Reshaping an antibody Fv against a Streptomyces leucine zipper domain-containing protein

The starting design is an antibody Fv that sits against a mostly helical patch of a leucine zipper domain-containing protein from Streptomyces. All structures and effects described here come from structure prediction, and none from binding measurements.

Target sequence, possibly a single domain of the protein: MSHRNARLTVHGRRLLVERVRAGRPVAHVATEMGISRVTAHKWVRRWRTEGEQGLHDRSSQPRTTPHRTPAA

Starting design: VH: EVQLLESGGGVVQPGGSLRLSCAASGFTFSKHEMNWVRQAPGRGLEWVSAIGRSGDLMYYADSVKGRFTISRDNSKNTLYLQMNSLRAEDTAVYYCAKVDSKYSGGRYWSLLLYWGQGTLVTVSS VL: DIVMTQSPLSLPVTPGEPASISCRSSQSLLDDDGDNQLDWYLQKPGQSPQLLIYLGSNRYSGVPDRFSGSGSGTDFTLKISRVEAEDVGVYYCMQNLTTLYTFGQGTRLEIK

Predicted complex (target, then binder):
Amino acid sequence: MSHRNARLTVHGRRLLVERVRAGRPVAHVATEMGISRVTAHKWVRRWRTEGEQGLHDRSSQPRTTPHRTPAA
Amino acid sequence: EVQLLESGGGVVQPGGSLRLSCAASGFTFSKHEMNWVRQAPGRGLEWVSAIGRSGDLMYYADSVKGRFTISRDNSKNTLYLQMNSLRAEDTAVYYCAKVDSKYSGGRYWSLLLYWGQGTLVTVSS
Amino acid sequence: DIVMTQSPLSLPVTPGEPASISCRSSQSLLDDDGDNQLDWYLQKPGQSPQLLIYLGSNRYSGVPDRFSGSGSGTDFTLKISRVEAEDVGVYYCMQNLTTLYTFGQGTRLEIK
């Protein structure tokens, strides 16, 4: 297996998270799946925070910006 | 209005145990990651533990691993921290903290946005 | 584990003067989306921490524009262009790049 910067599909992200939820270290699962530790940590954090919905790519969506615009 | 109310702090001898609780209201508790953060008197913040919304994906700081257990009961909107084998260096105010996340412009951000008032644990030698 | 180092640890300031706080991480906080997973918090006396800056440089809602964050990778700076009395407290940087969060030691800002 080669080490690559290719982005995981939603299915791949779910598989990553399932392996970690079974009690496996994030770094070990990252190695098995040929992705960086940073990428693996990102998807685990997204699941921890958002569940399944956190595993999907997002397009720009209407949001309240967290930065307030100064009035004057 | 998000409210987080910690309880269960007190004075305990080294080697003792305590269980902290955090009662949550004003949001859908079961949809949010929860965290414990502590602050020793006169010292800085130290992250302690995180738990995923479903009660899994539990992570701990090295300083507490094997001694502390985070858990939650989503039916009671309550976060817990079981602290065993307490040491003098565990003396701190313990805060319950709620994670908020947002998506904007293709960016994800996840923040310890709401904090309780804290509960004091004193491990007295 | 990622170590977060702040300087200075104590920062006395005259009101109206600028202040600058440095935060350095033991490894890059840049994620694979190009975002720095570095946030800044303020803990005012007697209060719980509150968010100021997220993703290195973005002000949270309601934070005055005299606060700004900059830097990338391993070196980050929080600046206050003109310190006011209400800015007194302890400032923390925090990383959330991994599944383990880490705070810096804190910088106590005081009026002198």

Binder residues carry the prefix H: for the heavy chain or L: for the light chain, and target residues have no prefix. Numbering is sequential along each chain and follows no antibody scheme.

The heavy chain gathers around Arg48. H:Glu33 forms a salt bridge with it, H:Ala50, H:Leu57 and H:Tyr59 lie against it, and H:Arg53 pairs with it backbone to backbone. Nearby, H:Asp56 meets the positive charge of Arg21. In the light chain, L:Asp32 and L:Asp33 form salt bridges with Lys42, the latter also reaching Arg46, while the CDR-L3 backbone hydrogen bonds to His41, Arg45 and Arg48. Each candidate is compared with the parent, meaning the best design up to that point.

1. The candidate with H:Y103R ranks better and becomes the parent. In CDR-H3, the tyrosine rested against Arg58. The arginine instead forms a salt bridge with Glu50 and a hydrogen bond to the backbone of His56. The pose shifts, bringing H:Ser101 and H:Tyr108 against Glu50 and H:Leu57 against Val20. These gains appear to outweigh the cost of placing a positive charge near Arg46.

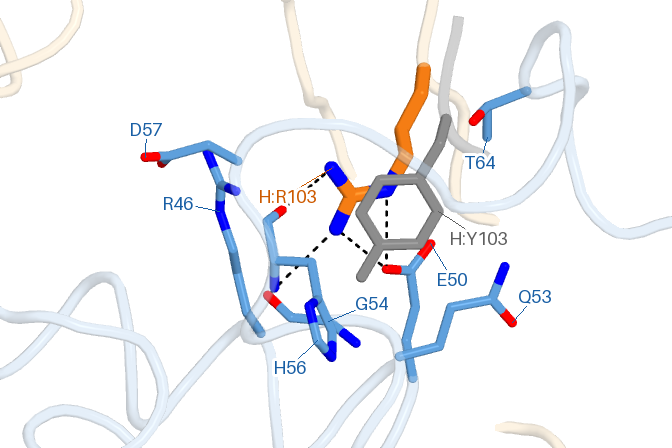
H:Y103R with Arg46, Glu50 and His56, showing the old side chain in gray, the new one in orange and target residues in blue. These views use one predicted model apiece and draw its polar contacts as dashes; some don't hold up in repeat predictions, and the text doesn't count them.

2. H:F27T is predicted to be neutral, so the parent stays. Neither phenylalanine nor threonine at this CDR-H1 position has a steady contact with the target, which may be why the ring can go. Elsewhere, H:Tyr59 loses its packing with Val44 at no evident cost.

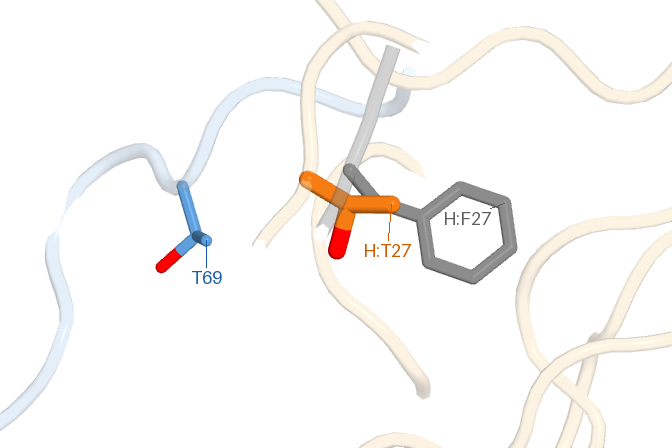
H:F27T, drawn with the target's Thr69.

3. With H:G26D, the ranking is essentially unchanged, and the replacement is not kept. Like the glycine, the new CDR-H1 aspartate finds no lasting partner on the target, although the pose moves and L:Asp32 stops packing against Lys42. Adding a negative charge seems to achieve little without a partner, even against so basic a target.

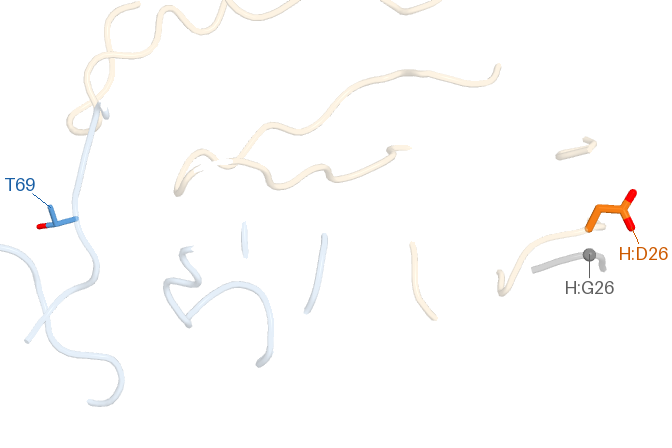
Position H:26 before and after H:G26D, alongside Thr69.

4. Combining H:V99K and H:R103N gives a candidate that ranks worse and is set aside. H:Val99 in CDR-H3 only grazed Thr49, and the lysine has no steady contact. H:Asn103 lies against Arg58, giving up the arginine's bonds to Glu50 and His56, and packing is lost between H:Leu57 and Val20 and between H:Tyr59 and Arg48. Given candidate 1, removing the arginine is a likely cause, but the lysine may contribute.

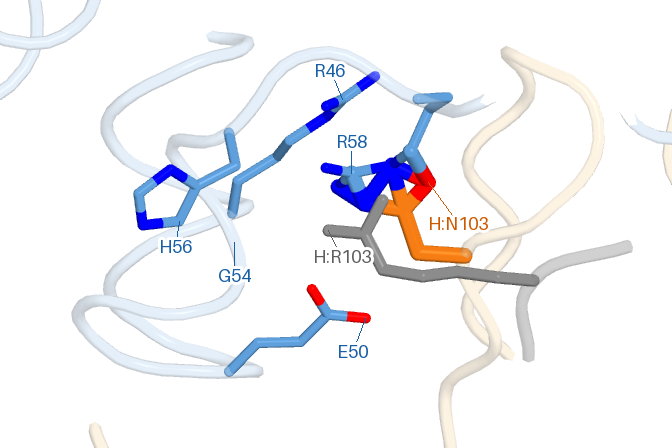
H:R103N with Glu50, His56 and Arg58, the parent overlaid on the candidate's pose.

5. H:G52A together with H:Y108V is predicted to be tolerated, without displacing the parent. In CDR-H2, alanine turns a glancing contact with Arg48 into packing. In CDR-H3, valine keeps the tyrosine's contact with Arg46 but no longer reaches Glu50. As the pose shifts, Arg48 loses packing from H:Leu57 and a hydrogen bond from L:Tyr101. The gains and losses may cancel, or each may be small.

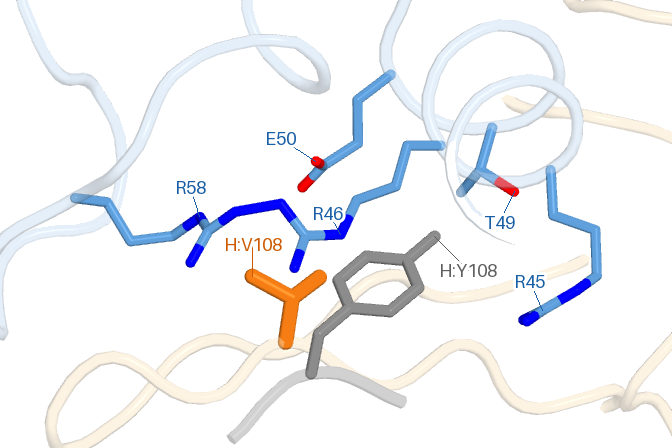
H:Y108V among Arg45, Arg46, Thr49 and Glu50.

6. The pair H:E33Y and H:Y114D is predicted to be severely damaging and is dropped. In the parent, H:Glu33 of CDR-H1 lies against Arg48 and Thr49 and pairs with the charge of Arg48, while H:Tyr114 of CDR-H3 packs and hydrogen bonds with Arg68. The candidate cannot be placed on the target with confidence, so its contacts are unknown. Tyrosine cannot supply the salt bridge, which offers a plausible explanation.

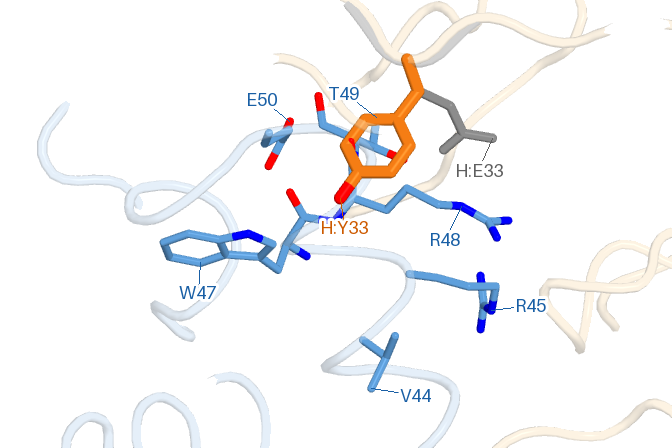
H:E33Y overlaid on the parent's pose, with Arg48 and Thr49.

7. For H:E33I with H:Y114R, the predicted effect is strongly negative, and the parent is retained. Again no reliable pose emerges. Opposite charges at H:114 have now given the same result, each time alongside an uncharged residue at H:33. This fits a need for the carboxylate beside Arg48, but both candidates also remove H:Tyr114, so the two positions cannot be separated.

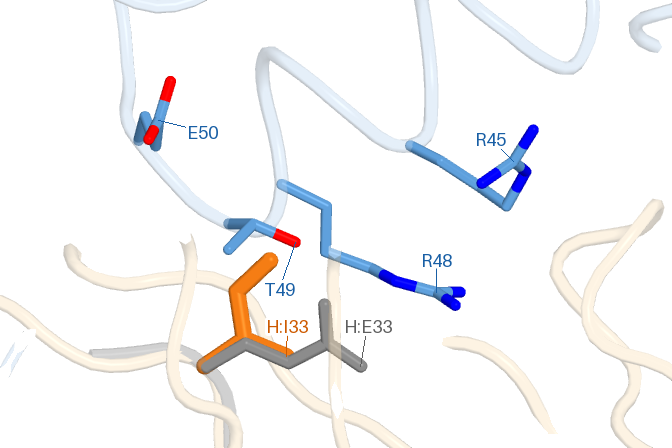
H:E33I set into the parent's pose, with Arg45, Arg48 and Thr49.

8. Introducing H:S104E and L:N96Q is predicted to be beneficial, and both pass into the new parent. H:104 in CDR-H3 has no steady target contact before or after. At L:96 in CDR-L3, the backbone hydrogen bond to Arg45 remains, and glutamine, one methylene longer, adds packing and a side-chain hydrogen bond there. In the shifted pose, the L:Thr98 backbone also bonds to Arg45, while H:Leu57 and L:Tyr101 lose contacts with Arg48. Closer engagement of Arg45 may explain the gain, though neither replacement is tested alone.

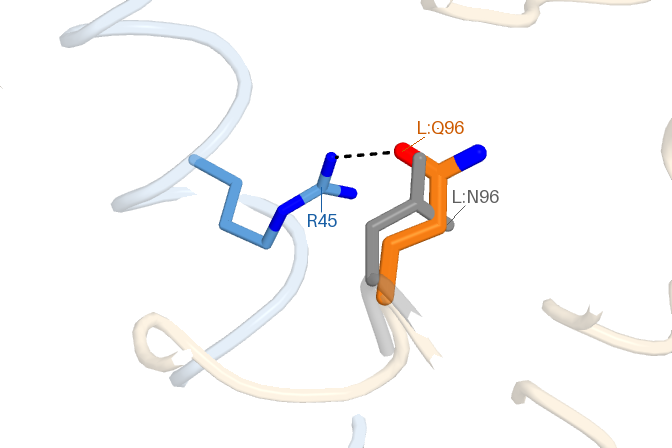
L:N96Q beside the target's Arg45.

9. The candidate carrying H:G52R and L:T99Q is expected to be a much weaker binder and goes no further. Where glycine scarcely met Arg48, arginine lies against Trp47 and Arg48 and bonds to the Arg48 backbone. However, the pose moves, H:Arg53 loses its own backbone bond to Arg48, and H:Glu33 loses its bond to Thr49. In CDR-L3, glutamine keeps the threonine's contacts with Val44 and Arg48 but lets go of His41. Either larger side chain could be crowding a close fit.

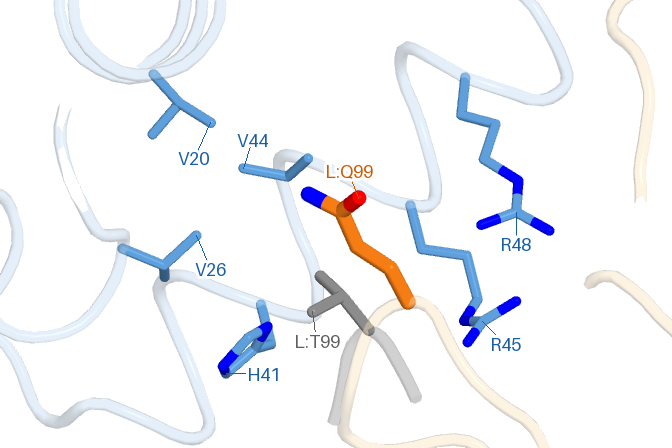
L:T99Q with His41, Val44 and Arg48.

10. On its own, H:R53H ranks worse, leaving the parent in place. This CDR-H2 position keeps its backbone pairing with Arg48 and its packing against Glu50. The shorter histidine bonds to the backbone of Trp47 instead of Glu50 and leans on Trp47 as well. Although H:Glu33 and H:Leu57 gain contacts, H:Ser101 stops packing against Glu50, H:Arg103 loses its bond to His56, and H:Tyr59 leaves Val44. Arginine's reach may help hold the heavy chain against the region around Glu50.

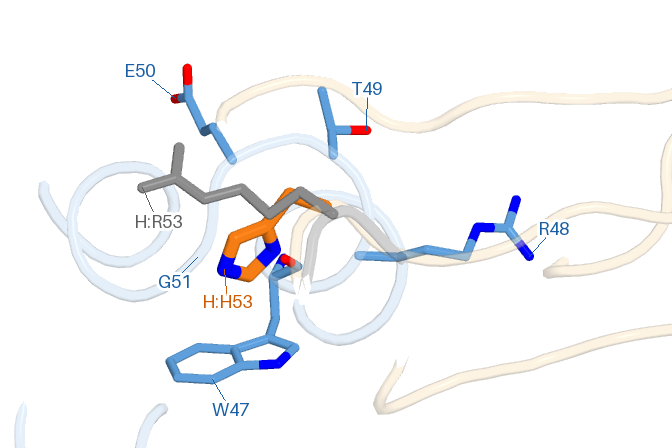
H:R53H with Trp47, Arg48 and Glu50.

11. L:T99S is predicted to be deleterious and is not adopted. Serine preserves the backbone hydrogen bonds to His41 and Arg48 and even adds a side-chain bond to His41. Lacking threonine's methyl group, however, it no longer packs against His41 or Val44, and hydrogen bonds elsewhere to Arg45, Trp47 and Thr49 disappear. This single replacement suggests that a snug nonpolar contact is worth more here than an extra polar one.

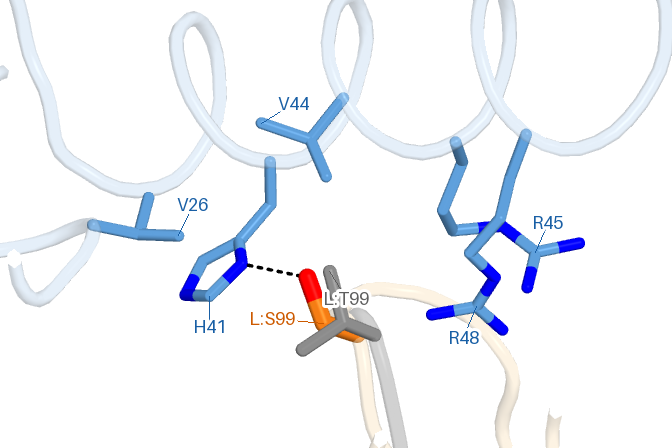
L:T99S in the neighborhood of His41, Val44 and Arg45.

12. Together, H:L111N and L:D32E are predicted to be advantageous, making this candidate the parent. H:111 in CDR-H3 has no steady target contact in either form. In CDR-L1, glutamate does what aspartate did, hydrogen bonding to Thr39, forming a salt bridge with Lys42 and packing against both. Elsewhere, H:Leu57 gains packing with Val44 and Arg48 and L:Tyr101 bonds to Arg48, while H:Asp56 and H:Ser110 lose some contacts. The contacts at the replaced positions do not explain the improvement.

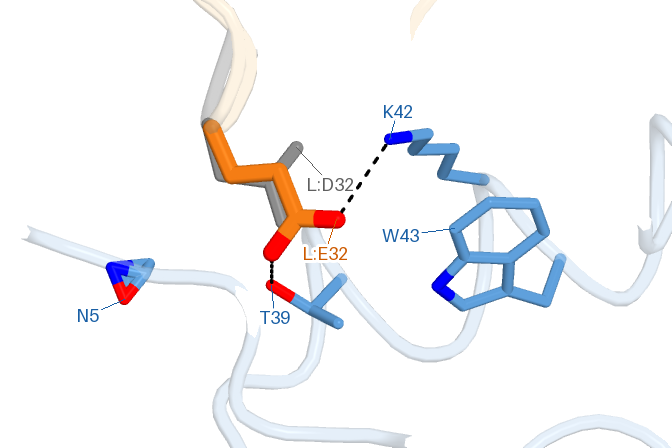
L:D32E with Thr39, Lys42 and Trp43.

13. With L:D33Y, the candidate ranks far worse and is discarded. The parent's aspartate in CDR-L1 forms a salt bridge with Lys42, and with tyrosine there the prediction yields no trustworthy pose. This replacement alone is responsible, probably through the lost charge, the added bulk or both. The neighboring L:Glu32 is evidently not enough to compensate.

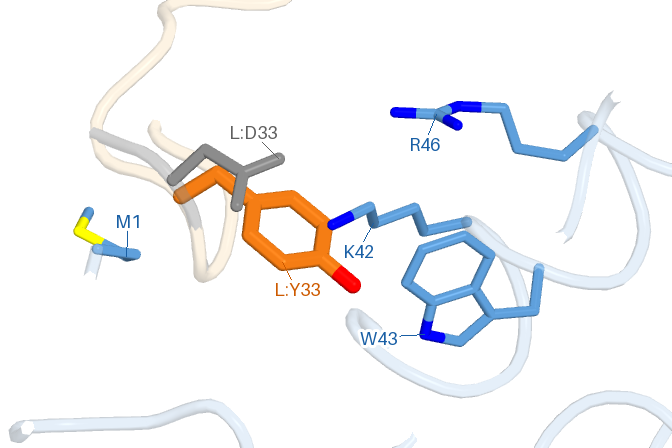
L:D33Y superimposed on the parent's pose, with Lys42, Trp43 and Arg46.

14. The predicted effect of H:L57F plus L:Q96G is strongly negative, so neither is kept. In CDR-H2, phenylalanine retains leucine's contacts with Arg21, Val44, Trp47 and Arg48 and extends to Val17 and Val20. Glycine retains the backbone bond to Arg45, the only steady contact L:Gln96 makes in the current parent. Yet L:Thr99 loses its backbone bond to His41, and L:Tyr101 its bond to Arg48. Glycine may loosen CDR-L3, or the ring may fit poorly despite touching more of the target.

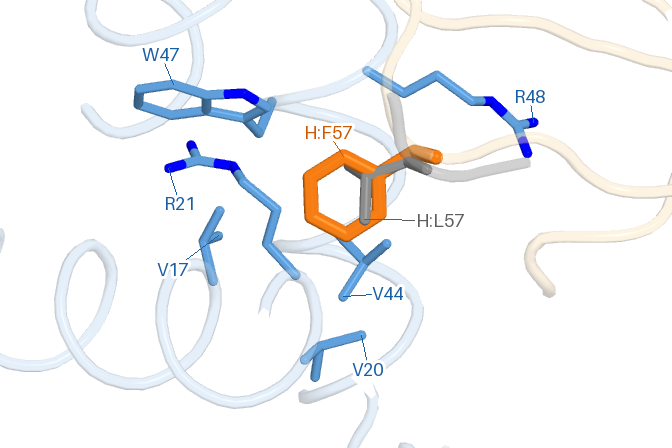
H:L57F with Val17, Val20, Arg21, Val44, Trp47 and Arg48.

15. Pairing L:E32D with L:T98D is predicted to be highly deleterious, and the parent stands. L:Asp32 keeps the bonds to Thr39 and Lys42 but no longer packs against Thr39. L:Asp98 in CDR-L3 rests on His41, as threonine did. The heavy chain gains some contacts but loses those of H:Ala50 and H:Arg53 with Arg48, and that of H:Leu57 with Val44. Because earlier parents carried L:Asp32, the new charge at L:98 is a reasonable suspect, although reversing part of candidate 12 may also cost something.

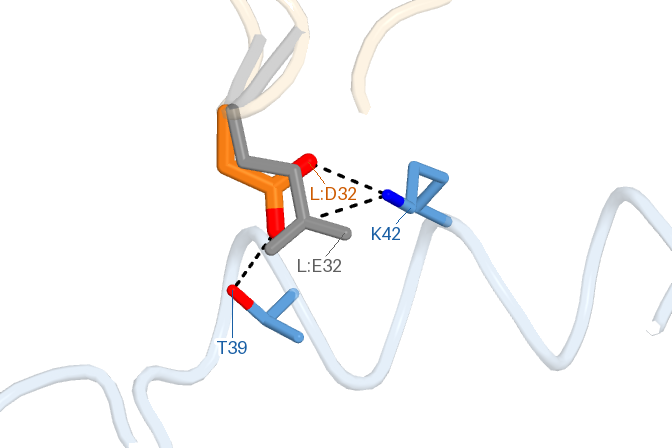
L:E32D with Thr39 and Lys42, the parent overlaid on the candidate's pose.

16. L:T98L ranks about level with the parent and is not carried forward. Leucine takes over threonine's packing against His41, while H:Asp56 gains a hydrogen bond to Trp47 and H:Leu57 slips off Val44. The position appears to have room for a larger nonpolar side chain without rewarding it.

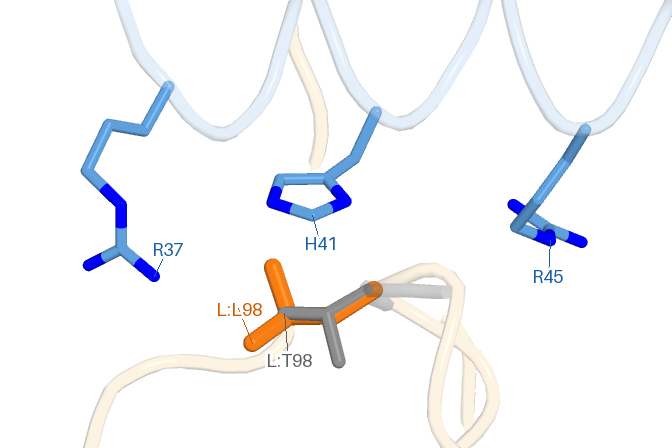
L:T98L with Arg37, His41 and Arg45.

17. A candidate with L:D31S and L:Q96Y is expected to be a far weaker binder, and the parent remains. L:Asp31 in CDR-L1 only brushed Val38, and L:Gln96 held Arg45 through its backbone. The new pose is too uncertain to interpret, and the old contacts do not explain so large a drop. A bulky ring at L:96, or less negative charge in the loop facing Lys42, could be responsible.

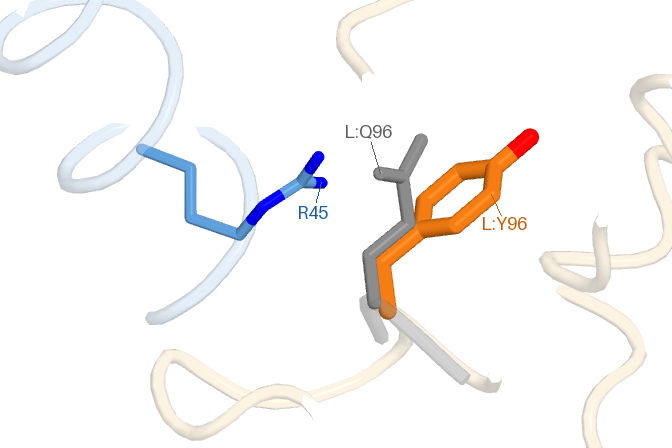
L:Q96Y placed in the parent's pose, with Arg45.

The best design is candidate 12, which carries H:Y103R, H:S104E, H:L111N, L:D32E and L:N96Q. It ranks far better than the starting design, and its interface is predicted with confidence.

Final design: VH: EVQLLESGGGVVQPGGSLRLSCAASGFTFSKHEMNWVRQAPGRGLEWVSAIGRSGDLMYYADSVKGRFTISRDNSKNTLYLQMNSLRAEDTAVYYCAKVDSKREGGRYWSNLLYWGQGTLVTVSS VL: DIVMTQSPLSLPVTPGEPASISCRSSQSLLDEDGDNQLDWYLQKPGQSPQLLIYLGSNRYSGVPDRFSGSGSGTDFTLKISRVEAEDVGVYYCMQQLTTLYTFGQGTRLEIK

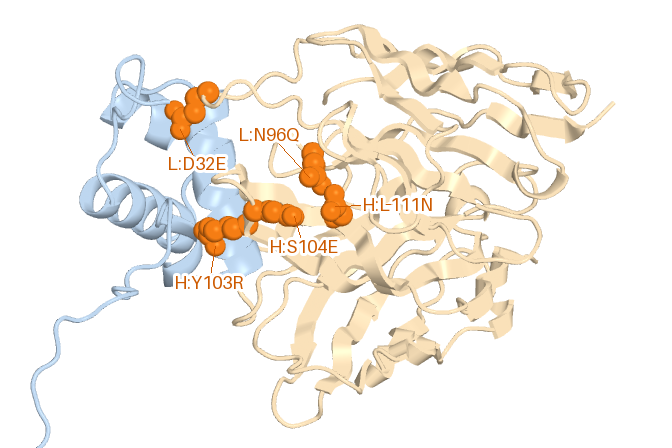
The final complex, with the target in pale blue, the binder in pale orange and side chains that differ from the start as orange spheres.

Against this target, the predictions favor charges placed where they meet a partner. Acidic side chains face the basic residues: H:Glu33 at Arg48, H:Asp56 at Arg21, and L:Glu32 and L:Asp33 at Lys42. Arginine suits the region around Glu50, both at H:103 and at H:53. Single replacements support the choices at L:33, H:103 and H:53, whereas H:33 and L:32 are tested only in pairs and H:56 is never varied.

Between these charges, the predictions favor closely fitting side chains of modest size. Threonine at L:99 covers His41 and Val44, and threonine or leucine serves at L:98. The best design also keeps glycine at H:52, leucine at H:57 and glutamine at L:96, whose backbone holds Arg45, though the evidence for these comes from paired replacements.

The predictions argue against tyrosine at L:33, serine at L:99 and histidine at H:53. With less certainty about the individual cause, they also disfavor removing H:Glu33 or H:Tyr114, adding much bulk at H:52, H:57 or L:99, placing aspartate at L:98, and putting glycine or tyrosine at L:96. Extra contacts at one position tend not to pay when the existing network around Arg48, Glu50 and His41 is disturbed.